Side-chain edits in a minibinder against minor tail protein Z

An arginine-rich helical surface poses a particular chemical problem: each arginine offers a charged, hydrogen-bonding tip on a flexible hydrocarbon stem, and burying the tip costs its hydration. Such a surface on minor tail protein Z (GPZ) from Halomonadaceae was the target of a 90-residue minibinder. All structures and binding effects described here were computed, not measured.

Target sequence: MSLLDFEIDDSALQRVVSELGAAPREVRLSYNRALSRTAATLRKMSSKGLQSELGLRRATVLRRRIKSLRAKQGKGSEVQLWYGLNDLPVSEFKGKVHTGEGGASYAGPAGSHRFPNAFAARSERAGRRTIMRRIRQSRLPITEERLPIKDRADVYVEDEIFHQLEDIFWRHFRRDLEARVRYLRSK

Starting binder sequence: DERMLKIFKNLAKGVDKPRKEAAKKALRKVADAGEDVDDEEAQDAELIVLISLGGDDEDIEQELFDIFVELDVDEKKEMLAEILKALEAQ

Co-folded model of the target and the binder:
Amino acid sequence: MSLLDFEIDDSALQRVVSELGAAPREVRLSYNRALSRTAATLRKMSSKGLQSELGLRRATVLRRRIKSLRAKQGKGSEVQLWYGLNDLPVSEFKGKVHTGEGGASYAGPAGSHRFPNAFAARSERAGRRTIMRRIRQSRLPITEERLPIKDRADVYVEDEIFHQLEDIFWRHFRRDLEARVRYLRSK
Amino acid sequence: DERMLKIFKNLAKGVDKPRKEAAKKALRKVADAGEDVDDEEAQDAELIVLISLGGDDEDIEQELFDIFVELDVDEKKEMLAEILKALEAQ
Repeated sequence: MSLLDFEIDDSALQRVVSELGAAPREVRLSYNRALSRTAATLRKMSSKGLQSELGLRRATVLRRRIKSLRAKQGKGSEVQLWYGLNDLPVSEFKGKVHTGEGGASYAGPAGSHRFPNAFAARSERAGRRTIMRRIRQSRLPITEERLPIKDRADVYVEDEIFHQLEDIFWRHFRRDLEARVRYLRSK
Repeated sequence: DERMLKIFKNLAKGVDKPRKEAAKKALRKVADAGEDVDDEEAQDAELIVLISLGGDDEDIEQELFDIFVELDVDEKKEMLAEILKALEAQ
């Protein structure tokens, strides 16, 4: 489980508030919206970036694994990102699968992986070939083999996503607050 | 999607005419610009809709925001267009 957490520079916040002449209510509303927009932006970036980094066929497989959480007892108005990084089915990865001596193998952007006592087969659910294993000696049930993603995903998120958090937040906050102040003044 | 639009329609019934017209004006600007609308322009229209339809109720404004925050720019444009259509029908 991976969490992103950040703190806002109070001096920079007060400077923006003073420049715009914003009332405390409007600042609080824009701040909370900016936190939510930042979380949404980072989730979208994470899905797309992890798709490329992990060699996934589609980003949508990560959509339900990256969630925004609101910290209730920590820093109050704080948003955290949670990454569910359990292994993914082989069929979600770009690459090729092959049945060979004593098992099956995967080769592609996610590396080379061998699965003893497994076989390459077409998955009706995925609509493509993948690697399956029989759970028992009988023909059924079978299950799809999986590839690990956590270590690569953790490094990618730390190196590529976390660095952008503060800049993204300030762009969202300033734009939201400016637009809100401008609208209220024109009424 | 249809559930969310129903929420906007019900809230708009309680909004005074000047606020409703401000929302319509912002929405027409986006509709007139069409495919040339970028994410920032759509977000500006979104903000005006939130303030206008939410009024002074922070909980309502937040609920409306939660609808938009997960939409990509194309989904947001579609939602804004449907809201405009609903407001003009009133």

Each mutant was made from, and compared with, the best design so far, termed the parent. All edits were in the binder, and the residues they contacted were the target's.

The first mutant, p.Phe65Gln/p.Val69Leu, altered helix 4, where both original residues lay against target Ser36 and Arg37, and Phe65 also against Arg33. Predicted affinity was maintained, and the parent was kept. Gln65 hydrogen-bonded to the Arg33 backbone, while Leu69 kept valine's partners. Salt bridges were gained and lost elsewhere, so the changes may have cancelled.

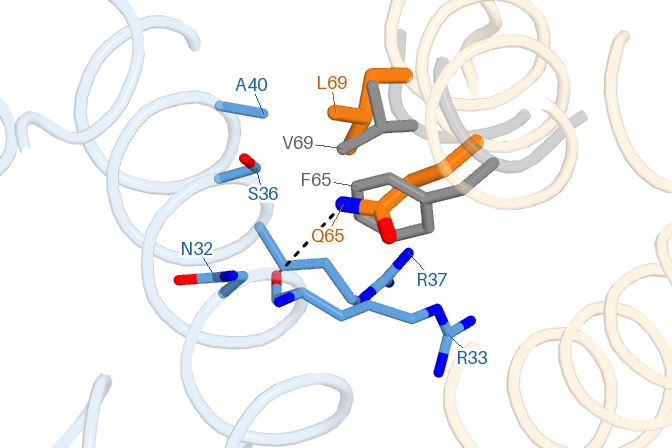
The p.Phe65Gln/p.Val69Leu edits near target Arg33, Ser36 and Arg37, with old side chains gray, new ones orange and target residues blue. In every panel, a dashed line is a polar contact in that particular model; the description keeps to bonds found in a majority of the models.

In p.Glu40Met/p.Glu58Ser, the replaced glutamates had formed salt bridges, Glu40 (helix 3) with target Arg175 and Glu58 (helix 4) with Arg25 and Arg28. With these edits in place, predicted binding was weaker than for the parent. Met40 still rested against Arg175, but Ser58 only grazed Arg25 and Leu29. The lost charge pairing was the likely cost.

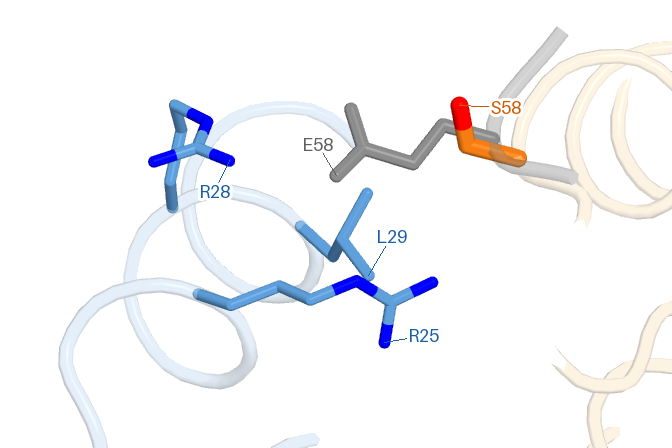
The p.Glu58Ser edit beside target Arg25, Arg28 and Leu29.

The p.Gln43His/p.Phe65Thr mutant replaced Gln43 of helix 3, which leaned on target Arg37, along with the phenylalanine covering Arg33, Ser36 and Arg37. It was predicted to bind more strongly and became the parent. His43 hydrogen-bonded to Arg37 and Asp176, and Thr65 to Arg33, while binder Glu46 switched its salt bridge from Arg37 to Arg33. Added polar pairing may have suited this charged patch, although neither edit was tested alone.

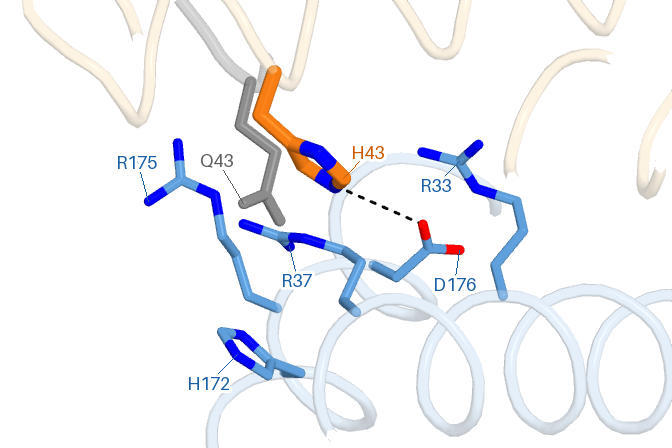
The p.Gln43His edit among target Arg33, Arg37 and Asp176.

Next came p.Ile51Leu/p.Ser52Ala/p.Glu58Asp. On helix 3, Ile51 had touched target Tyr183 and Ser52 had hydrogen-bonded to it; Glu58 had paired with Arg25 and Arg28. The computed outcome was positive for binding, and all three edits were carried forward. Leu51 reached Arg180 as well as Tyr183, Ala52 gave up the hydrogen bond, and Asp58 retained its salt bridges. Binder Asp39 and Glu40 also gained salt bridges to Arg37. Better nonpolar fit with charge preserved could explain the gain.

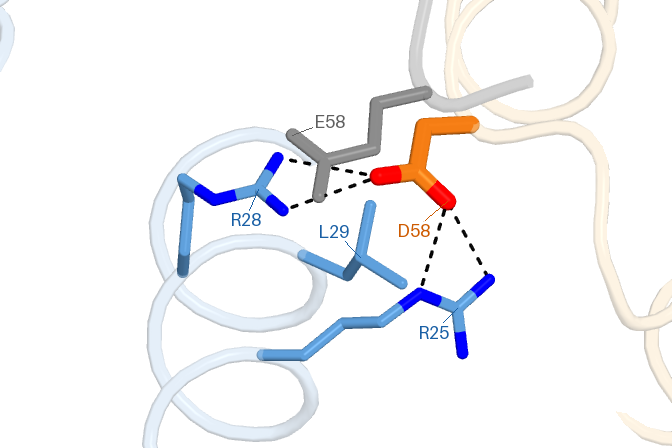
The p.Glu58Asp edit beside target Arg25, Arg28 and Leu29.

In p.Glu40Asp/p.Lys76Leu, the original Glu40 had bridged target Arg37, Arg171 and Arg175, whereas Lys76 of helix 5 had no lasting contact. Predicted affinity decreased relative to the parent. Asp40 kept a salt bridge only to Arg171, and Leu76 made no steady contact. Shorter reach was one possible cause, but an indirect effect of the leucine could not be excluded.

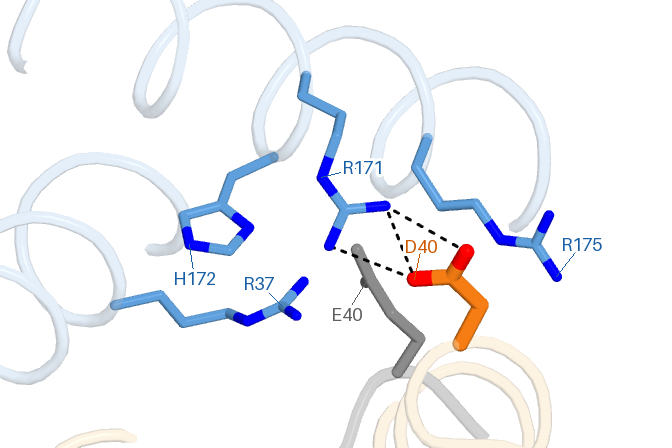
The p.Glu40Asp edit among target Arg37, Arg171 and Arg175.

The p.Asp58Asn/p.Asp66Glu/p.Glu70Met edits spanned helix 4, where Asp58 paired with target Arg25 and Arg28, Asp66 hydrogen-bonded to Ser36, and Glu70 paired with Arg43. Modelled binding was weaker than for the parent. Glu66 preserved the Ser36 bond, but Asn58 offered Arg25 only a neutral hydrogen bond, and Met70 had no stable partner. Removing charge at both ends of this stretch probably accounted for the decline.

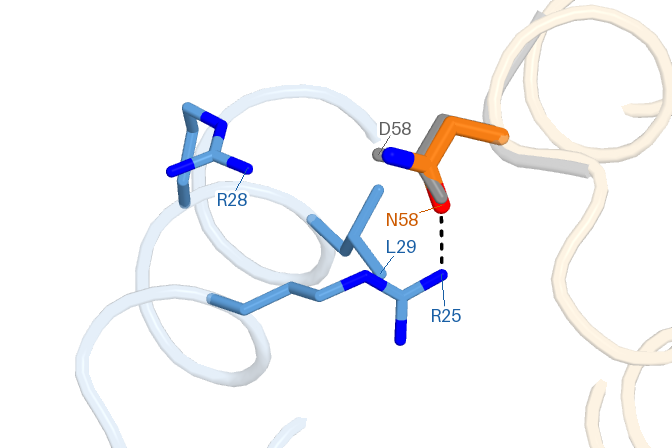
The p.Asp58Asn edit beside target Arg25, Arg28 and Leu29.

For p.Ala22Ser/p.Lys85Glu, Ala22 of helix 2 had just brushed target Tyr183, and Lys85 of helix 5 had no regular partner. This binder was predicted to bind more weakly. Ser22 settled against Tyr183, Glu85 remained unengaged, and binder Gln62 lost touch with target Asn32. The contacts gave no clear explanation.

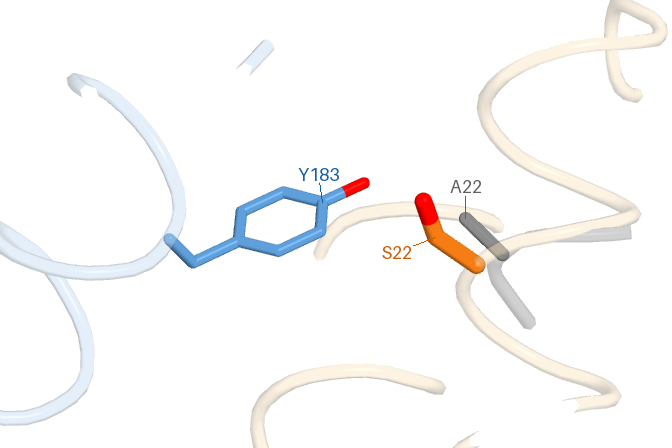
The p.Ala22Ser edit next to target Tyr183.

The p.Leu50Ile/p.Ile67Glu mutant changed Leu50 of helix 3, in marginal contact with target Arg33, and Ile67 of helix 4, which made no steady contact. The computed outcome was flat for binding, and the parent stayed. Ile50 remained marginal and Glu67 found no partner, suggesting that extra negative charge did little without an arginine to meet it.

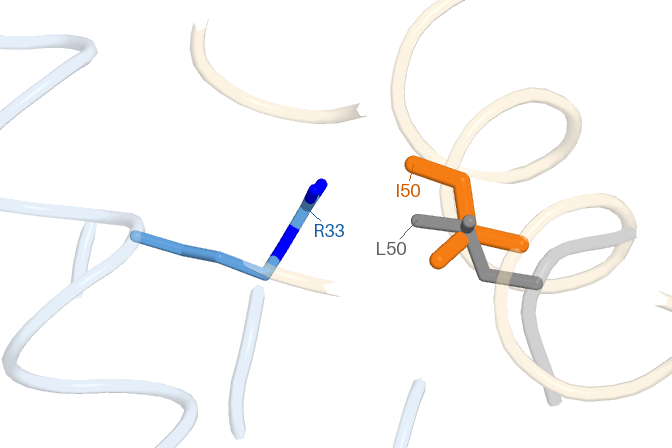
The p.Leu50Ile edit next to target Arg33.

In p.Asp39Glu/p.Glu40Asp, neighboring helix 3 acids were exchanged; both had paired with target Arg37, and Glu40 also with Arg171 and Arg175. Predicted affinity was maintained, leaving the parent in place. Glu39 lost its salt bridge, but Asp40 this time held all of glutamate's partners. Aspartate could therefore serve at position 40, which weakened short reach as an explanation for p.Glu40Asp/p.Lys76Leu.

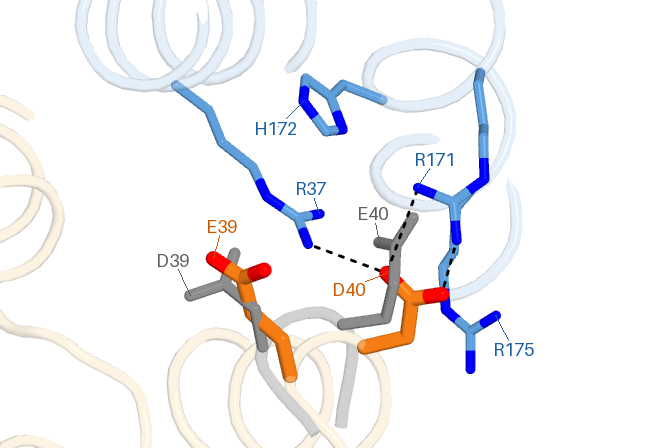
The p.Asp39Glu/p.Glu40Asp edits near target Arg37, Arg171 and Arg175.

The p.Glu40Val/p.Gly55Glu/p.Asp66Gln mutant altered the same arginine-bridging glutamate, the loop glycine whose backbone hydrogen-bonded to target Arg25, and the aspartate bonded to Ser36. Predicted binding was far weaker than for the parent. Val40 touched Arg175 without pairing its charge, Glu55 and Gln66 made only glancing contacts, and binder Asp39 lost Arg37. Polar contacts thus disappeared at every edited site, and their combined loss probably explained the large drop.

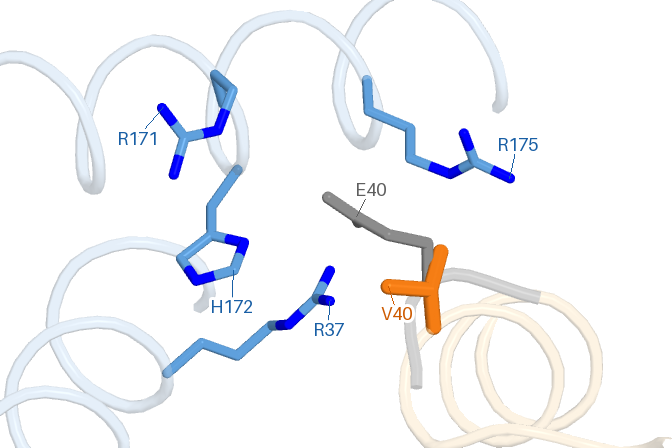
The p.Glu40Val edit among target Arg37, Arg171 and Arg175.

In p.Glu40Asp/p.Glu61Ala/p.Glu70Gln, Glu40 was changed together with helix 4 residues Glu61, which lay against target Leu29 and Arg33 and paired with Arg180, and Glu70, which paired with Arg43. The mutant was predicted to bind about as strongly as before and was not adopted. Asp40 again kept its salt bridges, Ala61 lost contact, and Gln70 hydrogen-bonded to Arg43. The charges at 61 and 70 thus appeared dispensable in this combination.

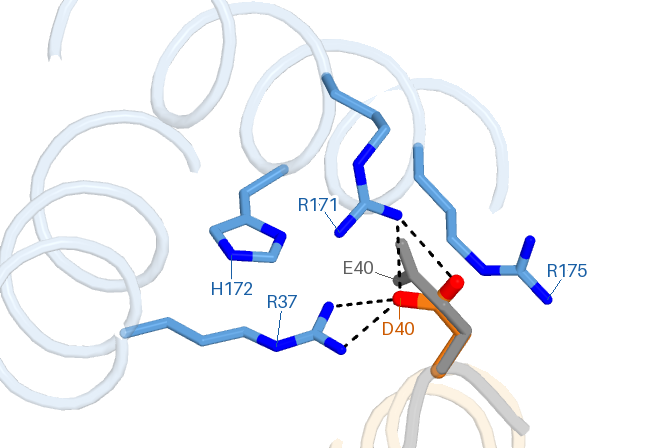
The p.Glu40Asp edit with target Arg37, Arg171, His172 and Arg175.

The p.Asp58Leu/p.Gln62Arg/p.Thr65Tyr edits fell along one face of helix 4. Asp58 had paired with target Arg25 and Arg28, Gln62 had engaged Asn32 and Ser36, and Thr65 had hydrogen-bonded to Arg33. The computed outcome was strongly negative for binding. No reliable bound arrangement emerged, so new contacts could not be assigned. A lost acid, an added positive charge facing arginines and a bulky ring were all plausible causes.

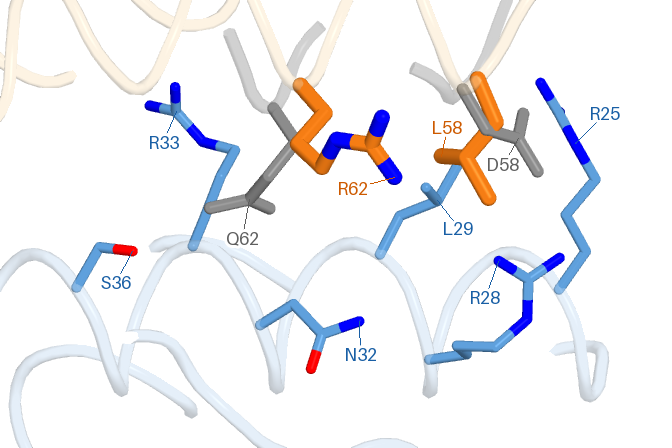
The p.Asp58Leu/p.Gln62Arg edits, superimposed on the parent's pose, near target Arg25, Arg28, Asn32 and Ser36.

In p.His43Asp/p.Asp44Trp/p.Gly55Gln, His43 had rested against target Arg37, Asp44 of helix 3 had paired with Arg175, and the Gly55 backbone had bonded to Arg25. Predicted affinity decreased. Asp43 formed a salt bridge with Arg37, but binder Asp39 and Glu40 lost theirs, so the new acid may merely have displaced its neighbors. Trp44 traded a salt bridge for contact with Ala179 and Tyr183, and Gln55 had no steady partner.

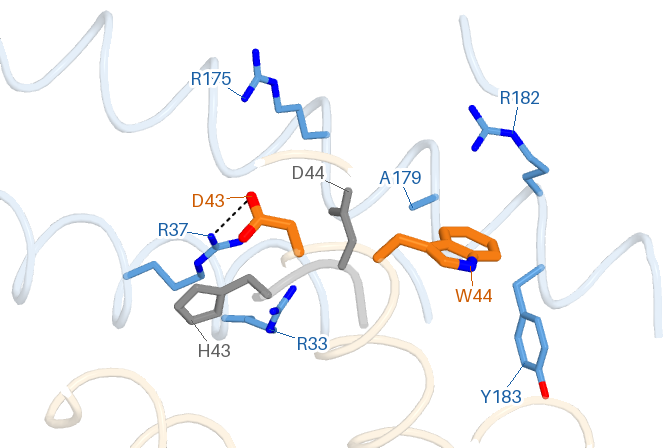
The p.His43Asp/p.Asp44Trp edits near target Arg37, Arg175, Ala179 and Tyr183.

For p.Glu40Gln/p.Asp66Tyr/p.Val69Ile, Glu40 had bridged its arginine cluster, Asp66 had bonded to target Ser36, and Val69 had sat against Ser36, Arg37 and Ala40. Modelled binding was far weaker than for the parent. Gln40 formed no salt bridges, Tyr66 touched Ser36 without the hydrogen bond, and Ile69 lost Arg37. Since glutamine closely matches glutamate in shape, the result suggested a need for charge at position 40, though the other edits could have contributed.

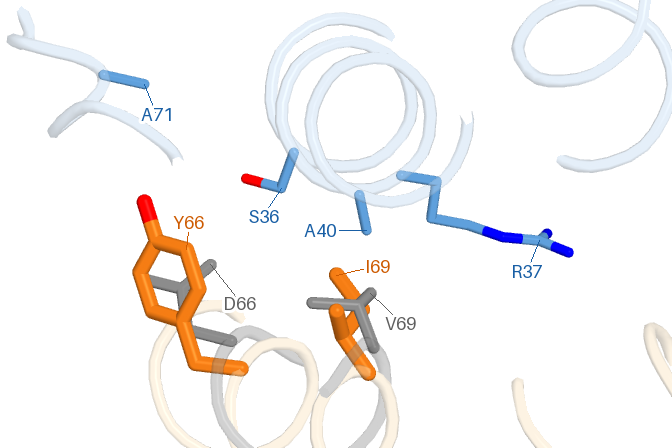
The p.Asp66Tyr/p.Val69Ile edits near target Ser36, Arg37 and Ala40.

The p.Ala52Pro/p.Glu61Val mutant replaced an alanine that skimmed target Tyr183 and the glutamate contacting Leu29, Arg33 and Arg180. It was predicted to bind more weakly. Pro52 stayed marginal, and Val61 made no lasting contact. Because p.Glu61Ala had been tolerated despite the same loss, helix strain from proline or the branched valine seemed the likelier cause.

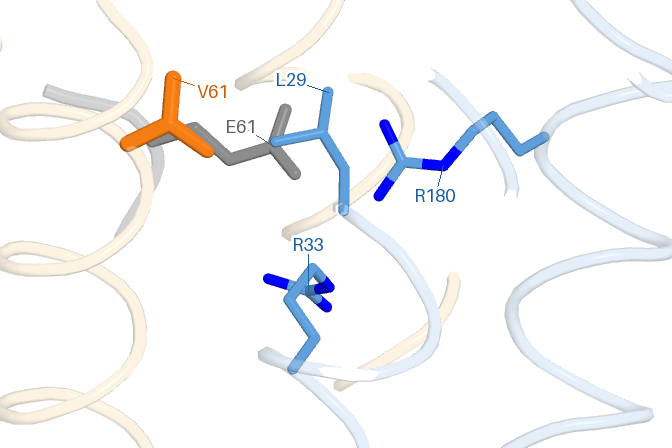
The p.Glu61Val edit near target Leu29, Arg33 and Arg180.

The best design overall therefore carried p.Gln43His/p.Ile51Leu/p.Ser52Ala/p.Glu58Asp/p.Phe65Thr. Its interface was modelled with confidence, and its predicted binding was far better than that of the starting design.

Final binder sequence: DERMLKIFKNLAKGVDKPRKEAAKKALRKVADAGEDVDDEEAHDAELIVLLALGGDDDDIEQELTDIFVELDVDEKKEMLAEILKALEAQ

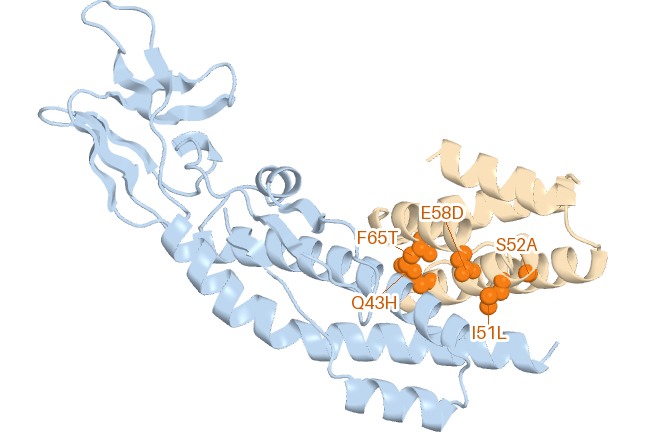
The final complex, with the target pale blue, the binder pale orange and side chains differing from the start shown as orange spheres.

Overall, the predictions favored acids on binder helices 3 and 4 placed directly against target arginines. The clearest cases were Glu or Asp at position 40, facing Arg37, Arg171 and Arg175, and Asp at 58, facing Arg25 and Arg28. Every mutant that neutralized either position fared worse, although always alongside other edits. Binder Asp44 and Glu46 added pairing with Arg175 and Arg33, while the acids at 39, 61 and 70 seemed less critical.

The favored design also placed aliphatic Leu47, Ile48 and Leu51 over the target patch around Ala179, Arg180 and Tyr183, and Val69 against Ser36, Arg37 and Ala40. Polar residues filled the rest, with His43 at target Arg37, Thr65 at Arg33, and Gln62 and Asp66 at Ser36, while Gly55 presented its backbone to Arg25. The predictions argued, mostly from combined edits, against replacing that glycine or introducing arginine at 62, large aromatics at 44, 65 or 66, or proline at 52.